The target was a DUF3718 domain-containing protein, or possibly a single domain of it, and the binder was a nanobody of 119 residues. The site comprised two helical stretches of the target and their adjoining loops.

Target sequence: MNTLKATFCTTMVLGATLLIAKPALATQFIAADSSPGTQACMAVAANKSYSLRKALRDLNISKAVMSKKLHCNNLSMGDFVSLYNLDKSANYLNIDTSTRTSIKDLAKSYNPEKVIITGPK

Starting nanobody sequence: QLQLVESGGGLVQAGGSLRLSCTASGRPALMGWFRQGPGKEREFVALIIIGVGLTYYADSVKGRFTISRDNAKNTLYLQMNSLKSEDTAVYYCAASRSLSAGDDGRDYWGKGTRVTVSS

Residues were numbered sequentially along each chain, not by an antibody scheme. All structures and outcomes described here were computed, and none was measured in an assay. Each design was made from the best one so far, the incumbent, and compared with it.

## Design 1: Val52Pro

Following Val52Pro, the nanobody was predicted to bind better than the starting design. Valine had rested against target Asn73 and Leu75. Proline kept only Leu75, while the backbone of binder Leu99 gained a hydrogen bond to target Lys108. The ring may have stiffened its loop in a suitable shape, and this design became the incumbent.

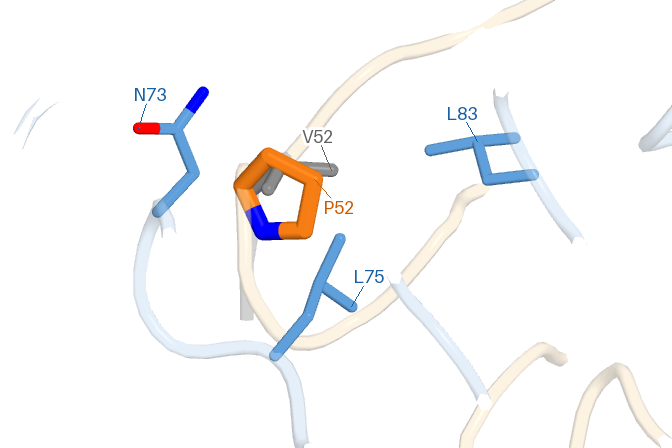
Val52Pro, with the old side chain gray, the new one orange, and target Asn73, Leu75 and Leu83 blue. Here and below, any dashes link polar atoms that lie close in one sampled model; the discussion ignores those that don't recur across predictions.

## Design 2: Ser100Trp/Asp107Arg

Ser100Trp/Asp107Arg was expected to strongly disfavor complex formation. The backbone of binder Ser100 had hydrogen-bonded to target Lys104, and binder Asp107 to target Thr101 and the Ile103 backbone. The variant could not be placed reliably, and neither bulky replacement could be blamed alone.

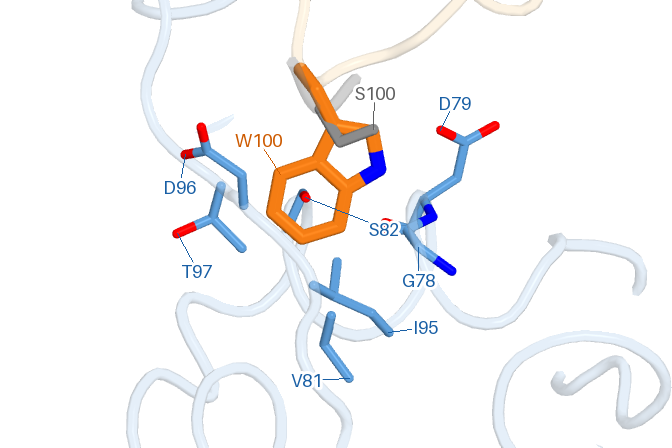
Ser100Trp, overlaid on the earlier pose near target Gly78, Asp79, Ser82 and Asp96.

## Design 3: Asp107Tyr

For Asp107Tyr, computed binding was far lower than the incumbent's. Aspartate had both hydrogen-bonded to and nestled against target Thr101 and Ile103, whereas tyrosine gave no dependable complex. Its hydroxyl, at the end of a large ring, probably could not stand in for a compact carboxylate.

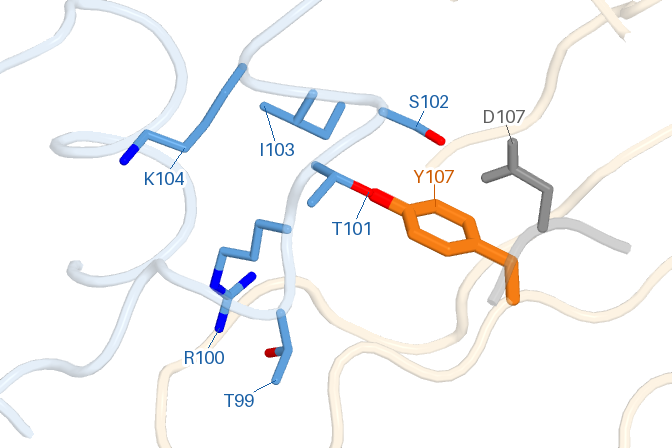
Asp107Tyr beside target Thr101, Ser102 and Ile103.

## Design 4: Gly51Ala

Gly51Ala yielded a binder predicted to grip less firmly than the incumbent. Glycine had grazed target Asn73, Asn74 and Leu75, and alanine grazed only the last. Binder Pro52 lost its packing against target Leu75, binder Ala101 its packing against target Asp96, and binder Leu99 its bond to target Lys108. The loop may have needed glycine's backbone freedom.

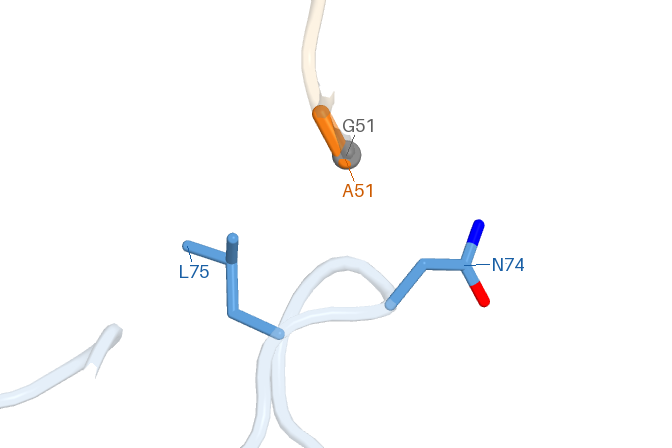
Gly51Ala beside target Asn74 and Leu75.

## Design 5: Asp107Leu

The computed verdict on Asp107Leu was strongly unfavorable, and no trustworthy binding geometry emerged. Leucine resembles aspartate in shape, but its side chain could not hydrogen-bond to target Thr101 or the Ile103 backbone, which suggested that polarity mattered here.

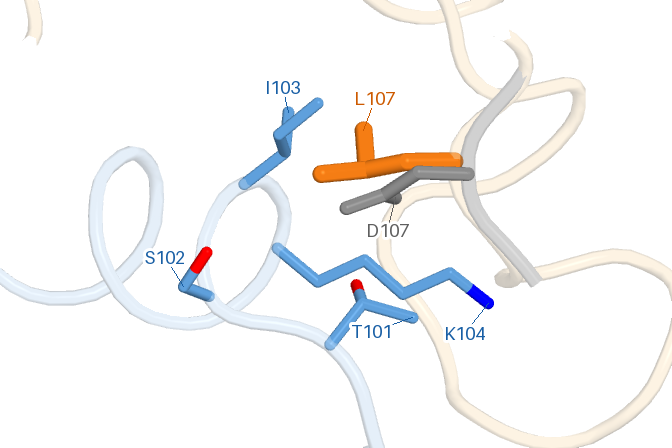
Asp107Leu, overlaid on the earlier pose near target Thr101, Ser102, Ile103 and Lys104.

## Design 6: Tyr56Asp

After Tyr56Asp, the target was predicted to be bound less well than by the incumbent. Tyrosine had lain against target Ala107 and Tyr110 and hydrogen-bonded to the Ala107 backbone. Aspartate, presumably too short and polar for this patch, made no lasting contact. Binder Leu47 also parted from target Ala107, binder Leu99 lost its bond to target Lys108, and binder Asp103 lost a salt bridge to target Lys104.

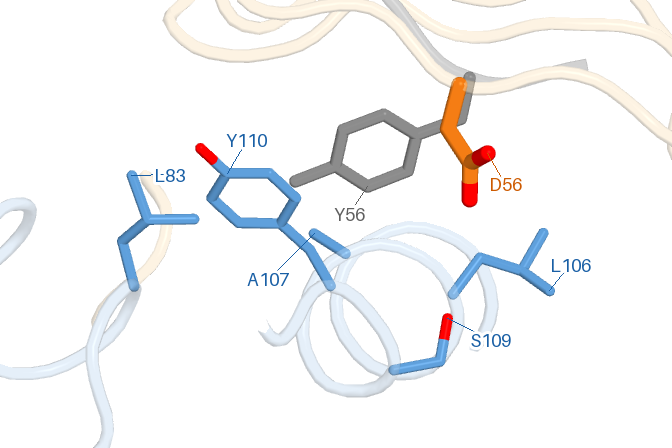
Tyr56Asp beside target Leu106, Ala107 and Tyr110.

## Design 7: Ser96Gln/Leu99Gln

In the model, Ser96Gln/Leu99Gln likely disfavored complex formation. The serine had touched target Lys104, and the leucine had covered target Asp79 and Leu83. A polar amide may have been a poor partner for Leu83, but the new arrangement was uncertain and the two effects could not be separated.

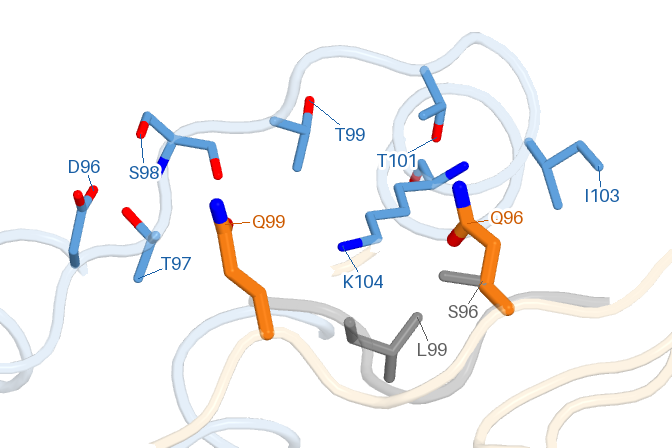
Ser96Gln/Leu99Gln, overlaid on the earlier pose near target Asp96, Thr101, Ile103 and Lys104.

## Design 8: Leu30Asp/Tyr56Phe

For Leu30Asp/Tyr56Phe, predicted binding was much lower, and the complex was left unresolved. The first substitution put a charge where leucine had met the nonpolar target Ile103. The second removed the hydroxyl that presumably bonded to the target Ala107 backbone. Either or both could have been costly.

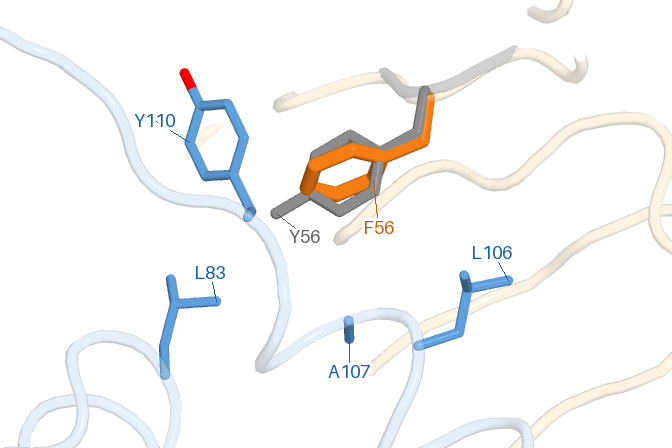
Tyr56Phe, overlaid on the earlier pose near target Leu106, Ala107 and Tyr110.

## Design 9: Asp107Phe

Asp107Phe gave a binder expected to hold the target far less firmly than the incumbent. No reliable placement was found. As with leucine, added hydrophobic surface apparently could not repay the loss of hydrogen bonds to target Thr101 and Ile103.

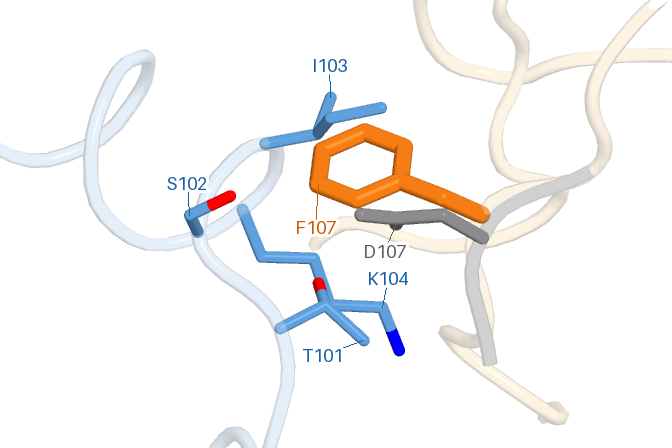
Asp107Phe, overlaid on the earlier pose near target Thr101, Ser102 and Ile103.

## Design 10: Ser96Ile/Ala101Asp

On Ser96Ile/Ala101Asp, the predicted binding verdict was strongly favorable. Isoleucine kept serine's contact with target Lys104 and also reached target Ile103. Aspartate preserved alanine's packing and backbone-to-backbone hydrogen bond with target Asp96, despite bringing like charges together. It added packing against target Thr97 and Thr99, hydrogen bonds to target Thr99 and the backbones of target Ser98 and Thr99, and a salt bridge with target Lys104.

Nearby, binder Ser98 gained a hydrogen bond to target Asp79, and the binder Leu99 backbone exchanged target Lys108 for Ser82. Binder Leu47 lost its contact with target Ala107, and binder Ser100 its bond to target Lys104. The gain could have come from nonpolar packing, the polar network or both, and both substitutions passed into the new incumbent.

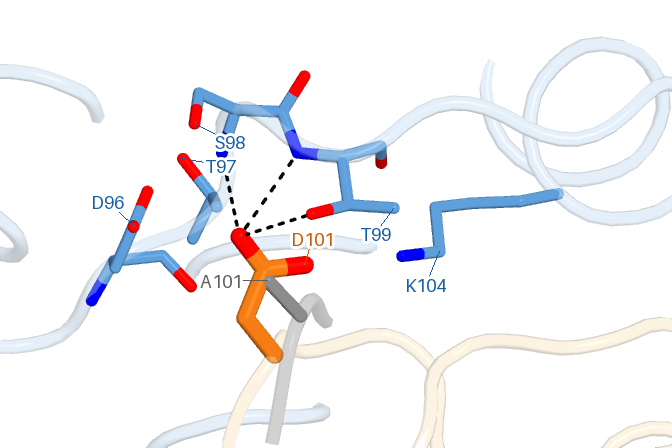
Ala101Asp beside target Asp96, Thr97, Ser98, Thr99 and Lys104.

## Design 11: Leu30Ala/Ser100Arg

Following Leu30Ala/Ser100Arg, modelled binding was far worse than for the new incumbent. The leucine had leaned on target Ile103 and the serine on target Gly78. One substitution removed bulk while the other added bulk and charge, and without a credible structure this design alone could not apportion the loss.

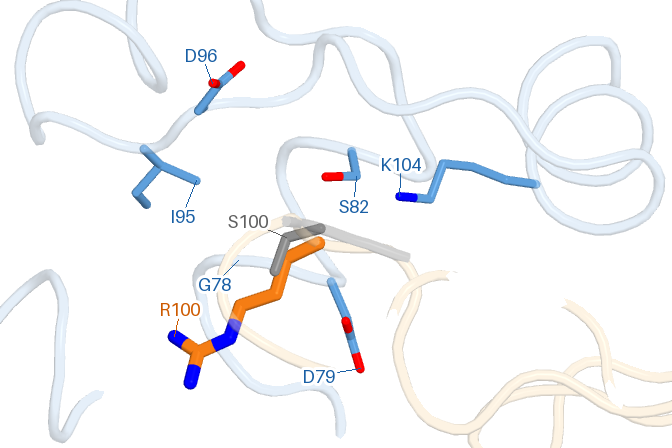
Ser100Arg beside target Gly78, Asp79, Ser82 and Asp96.

## Design 12: Ala95Trp

Ala95Trp was predicted to weigh heavily against complex formation. Alanine had only brushed target Ile103, so lost contacts did not explain the result, and the variant's placement was uncertain. The large indole may have disturbed the nanobody's own packing.

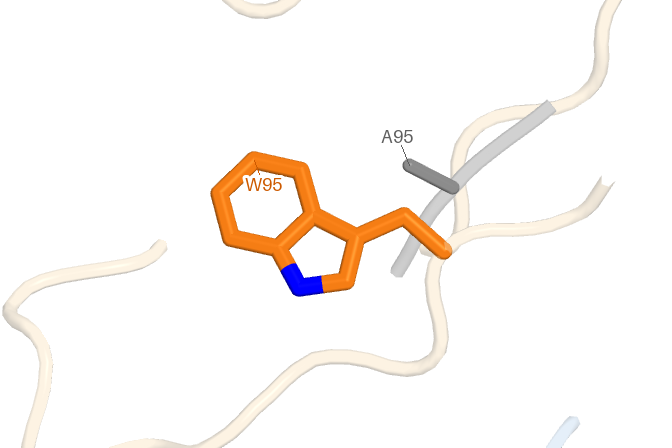
Ala95Trp, with no target residue near enough to be drawn.

## Design 13: Asp107Lys

For Asp107Lys, expected binding was far lower, with no well-defined complex. In this incumbent, aspartate hydrogen-bonded to target Thr101 and Ser102 and lay against Thr101 and Ile103. Long, positive lysine fared poorly, as the aromatic and aliphatic replacements had, implying a need for a short hydrogen-bond acceptor.

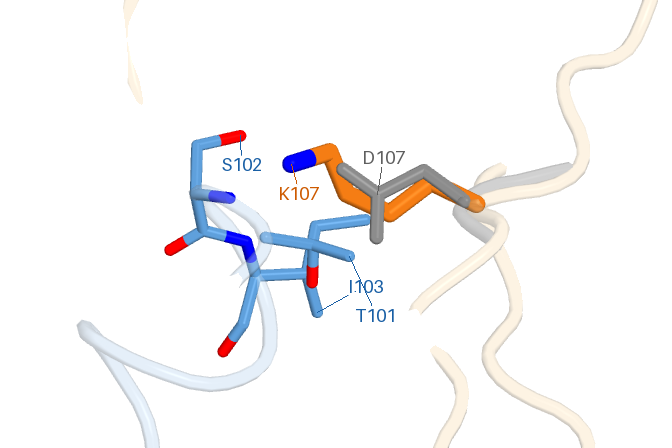
Asp107Lys, overlaid on the earlier pose near target Thr101, Ser102 and Ile103.

## Design 14: Asp101Pro

Asp101Pro yielded a binder with a much weaker predicted grip and no settled position on the target. Proline removed the carboxylate that had engaged target Ser98, Thr99 and Lys104. Perhaps more importantly, its rigid ring and lack of an amide hydrogen could have broken the backbone pairing with target Asp96.

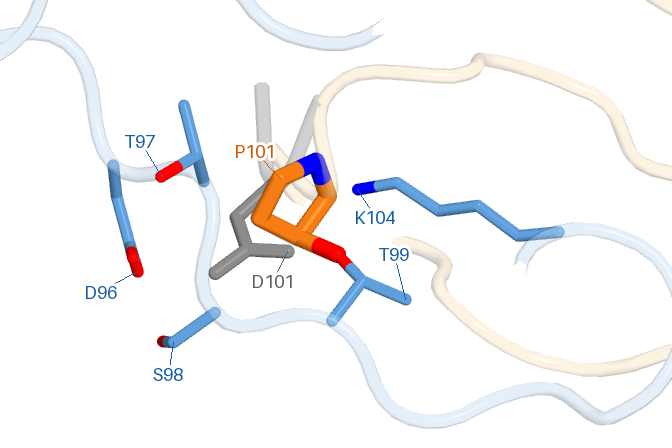
Asp101Pro beside target Asp96, Thr99 and Lys104.

## Design 15: Ala29His

The modelled verdict on Ala29His was strongly unfavorable. Alanine had made only glancing contact with target Asp79, and histidine gave no reliable structure. Crowding was plausible, but the contacts offered no explanation.

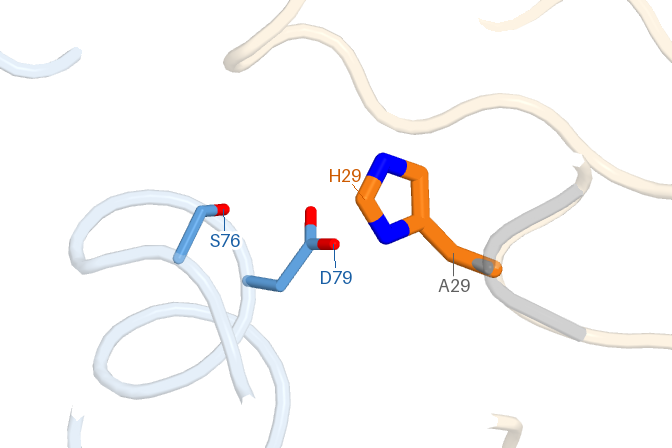
Ala29His, overlaid on the earlier pose near target Ser76 and Asp79.

## Design 16: Leu30Ala

Following Leu30Ala alone, the target was predicted to be bound better than by the incumbent. Alanine scarcely reached target Ile103, against which leucine had packed. Binder Trp109 also lost contact with that residue, and binder Asp107 lost a hydrogen bond to target Ser102. In return, binder Phe34 met target Leu106, and binder Leu47 and Ile49 met target Ala107, as though the smaller residue let the helix settle differently.

This design became the incumbent. It also implicated Ser100Arg, alone or in combination, in the loss predicted for design 11.

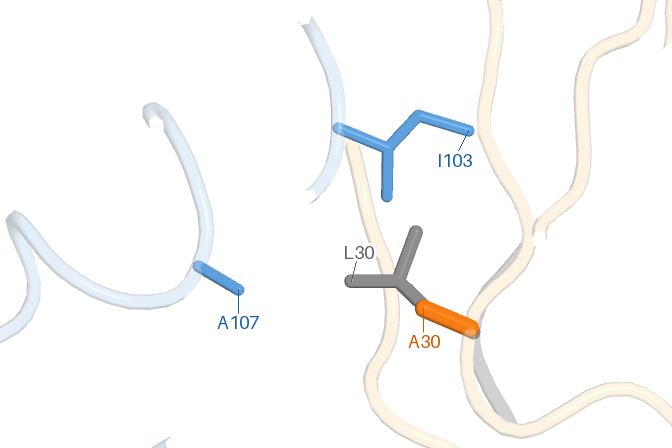
Leu30Ala beside target Ile103 and Ala107.

## Design 17: Leu47Tyr

Leu47Tyr was computed to strongly disfavor complex formation. Leucine had fitted against target Ile103, Leu106 and Ala107, a nonpolar helix face. Tyrosine produced no convincing complex, probably because its longer, hydroxyl-tipped side chain did not fit that space.

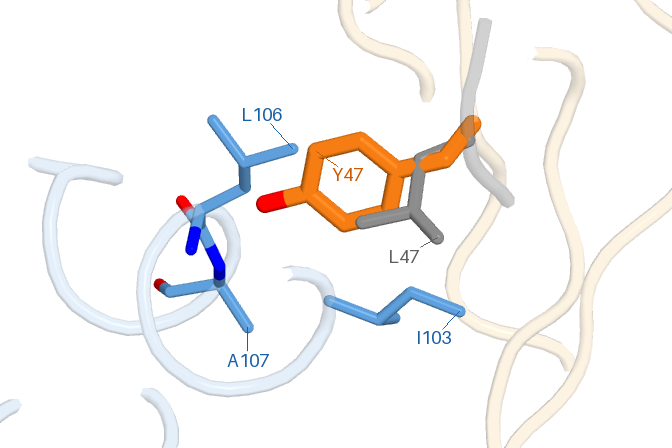
Leu47Tyr beside target Ile103, Leu106 and Ala107.

## Design 18: Asp101Gly

For Asp101Gly, predicted binding was about steady, and the incumbent was retained. Glycine only skimmed target Asp96, Thr99 and Lys104, giving up aspartate's hydrogen bonds and salt bridge. That network apparently offered little net benefit, perhaps being offset by desolvation and repulsion from target Asp96. This hinted that proline's penalty was conformational, and that binder Ile96 mattered in design 10, although it was never tested alone.

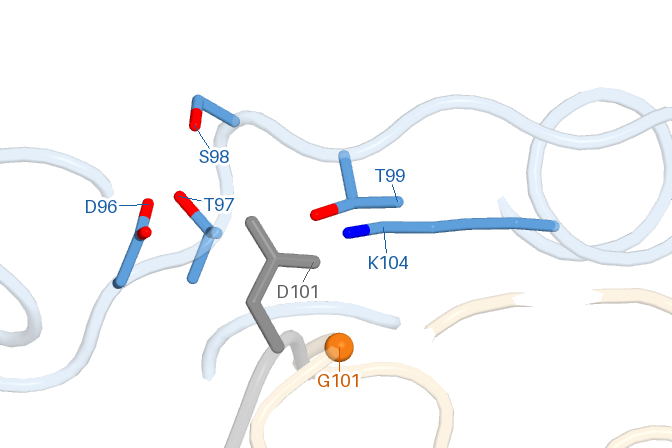
Asp101Gly beside target Asp96, Thr99 and Lys104.

## The final design and what the predictions favored

The best design overall was design 16, carrying Leu30Ala/Val52Pro/Ser96Ile/Ala101Asp. It was predicted to bind far better than the start, with a confidently modelled interface.

Final nanobody sequence: QLQLVESGGGLVQAGGSLRLSCTASGRPAAMGWFRQGPGKEREFVALIIIGPGLTYYADSVKGRFTISRDNAKNTLYLQMNSLKSEDTAVYYCAAIRSLSDGDDGRDYWGKGTRVTVSS

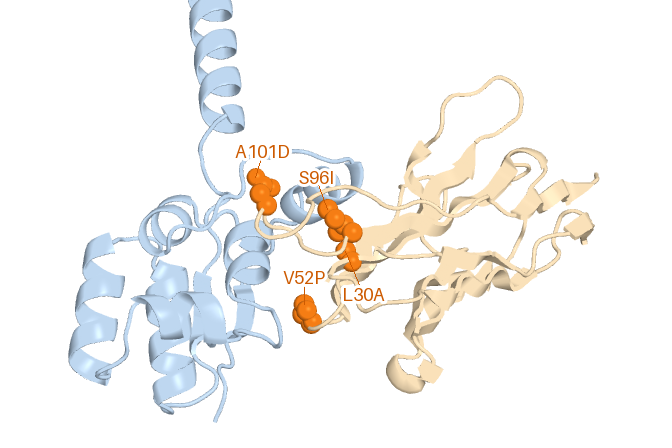
The final complex, with the target pale blue, the binder pale orange, and side chains that differ from the start as orange spheres.

The predictions favored a well-fitted nonpolar surface against target Ile103, Leu106, Ala107 and Tyr110, supplied by binder Phe34, Phe44, Leu47, Ile49, Leu54, Tyr56 and Ile96. Hydrogen bonds bordered this surface. Binder Tyr56 reached the target Ala107 backbone, binder Ser98 and the Leu99 backbone engaged the helix around target Asp79, and binder Asp107 held target Thr101 and the adjoining backbone. Every replacement tried for Asp107 was heavily penalized.

Elsewhere on the binder, the predictions preferred proline at 52 and small residues at 29, 30, 51, 95 and probably 100, while 101 accepted aspartate or glycine but not proline. They argued against aromatic bulk at 29, 47 or 95, and against trading the ring at 56 for a short, charged side chain.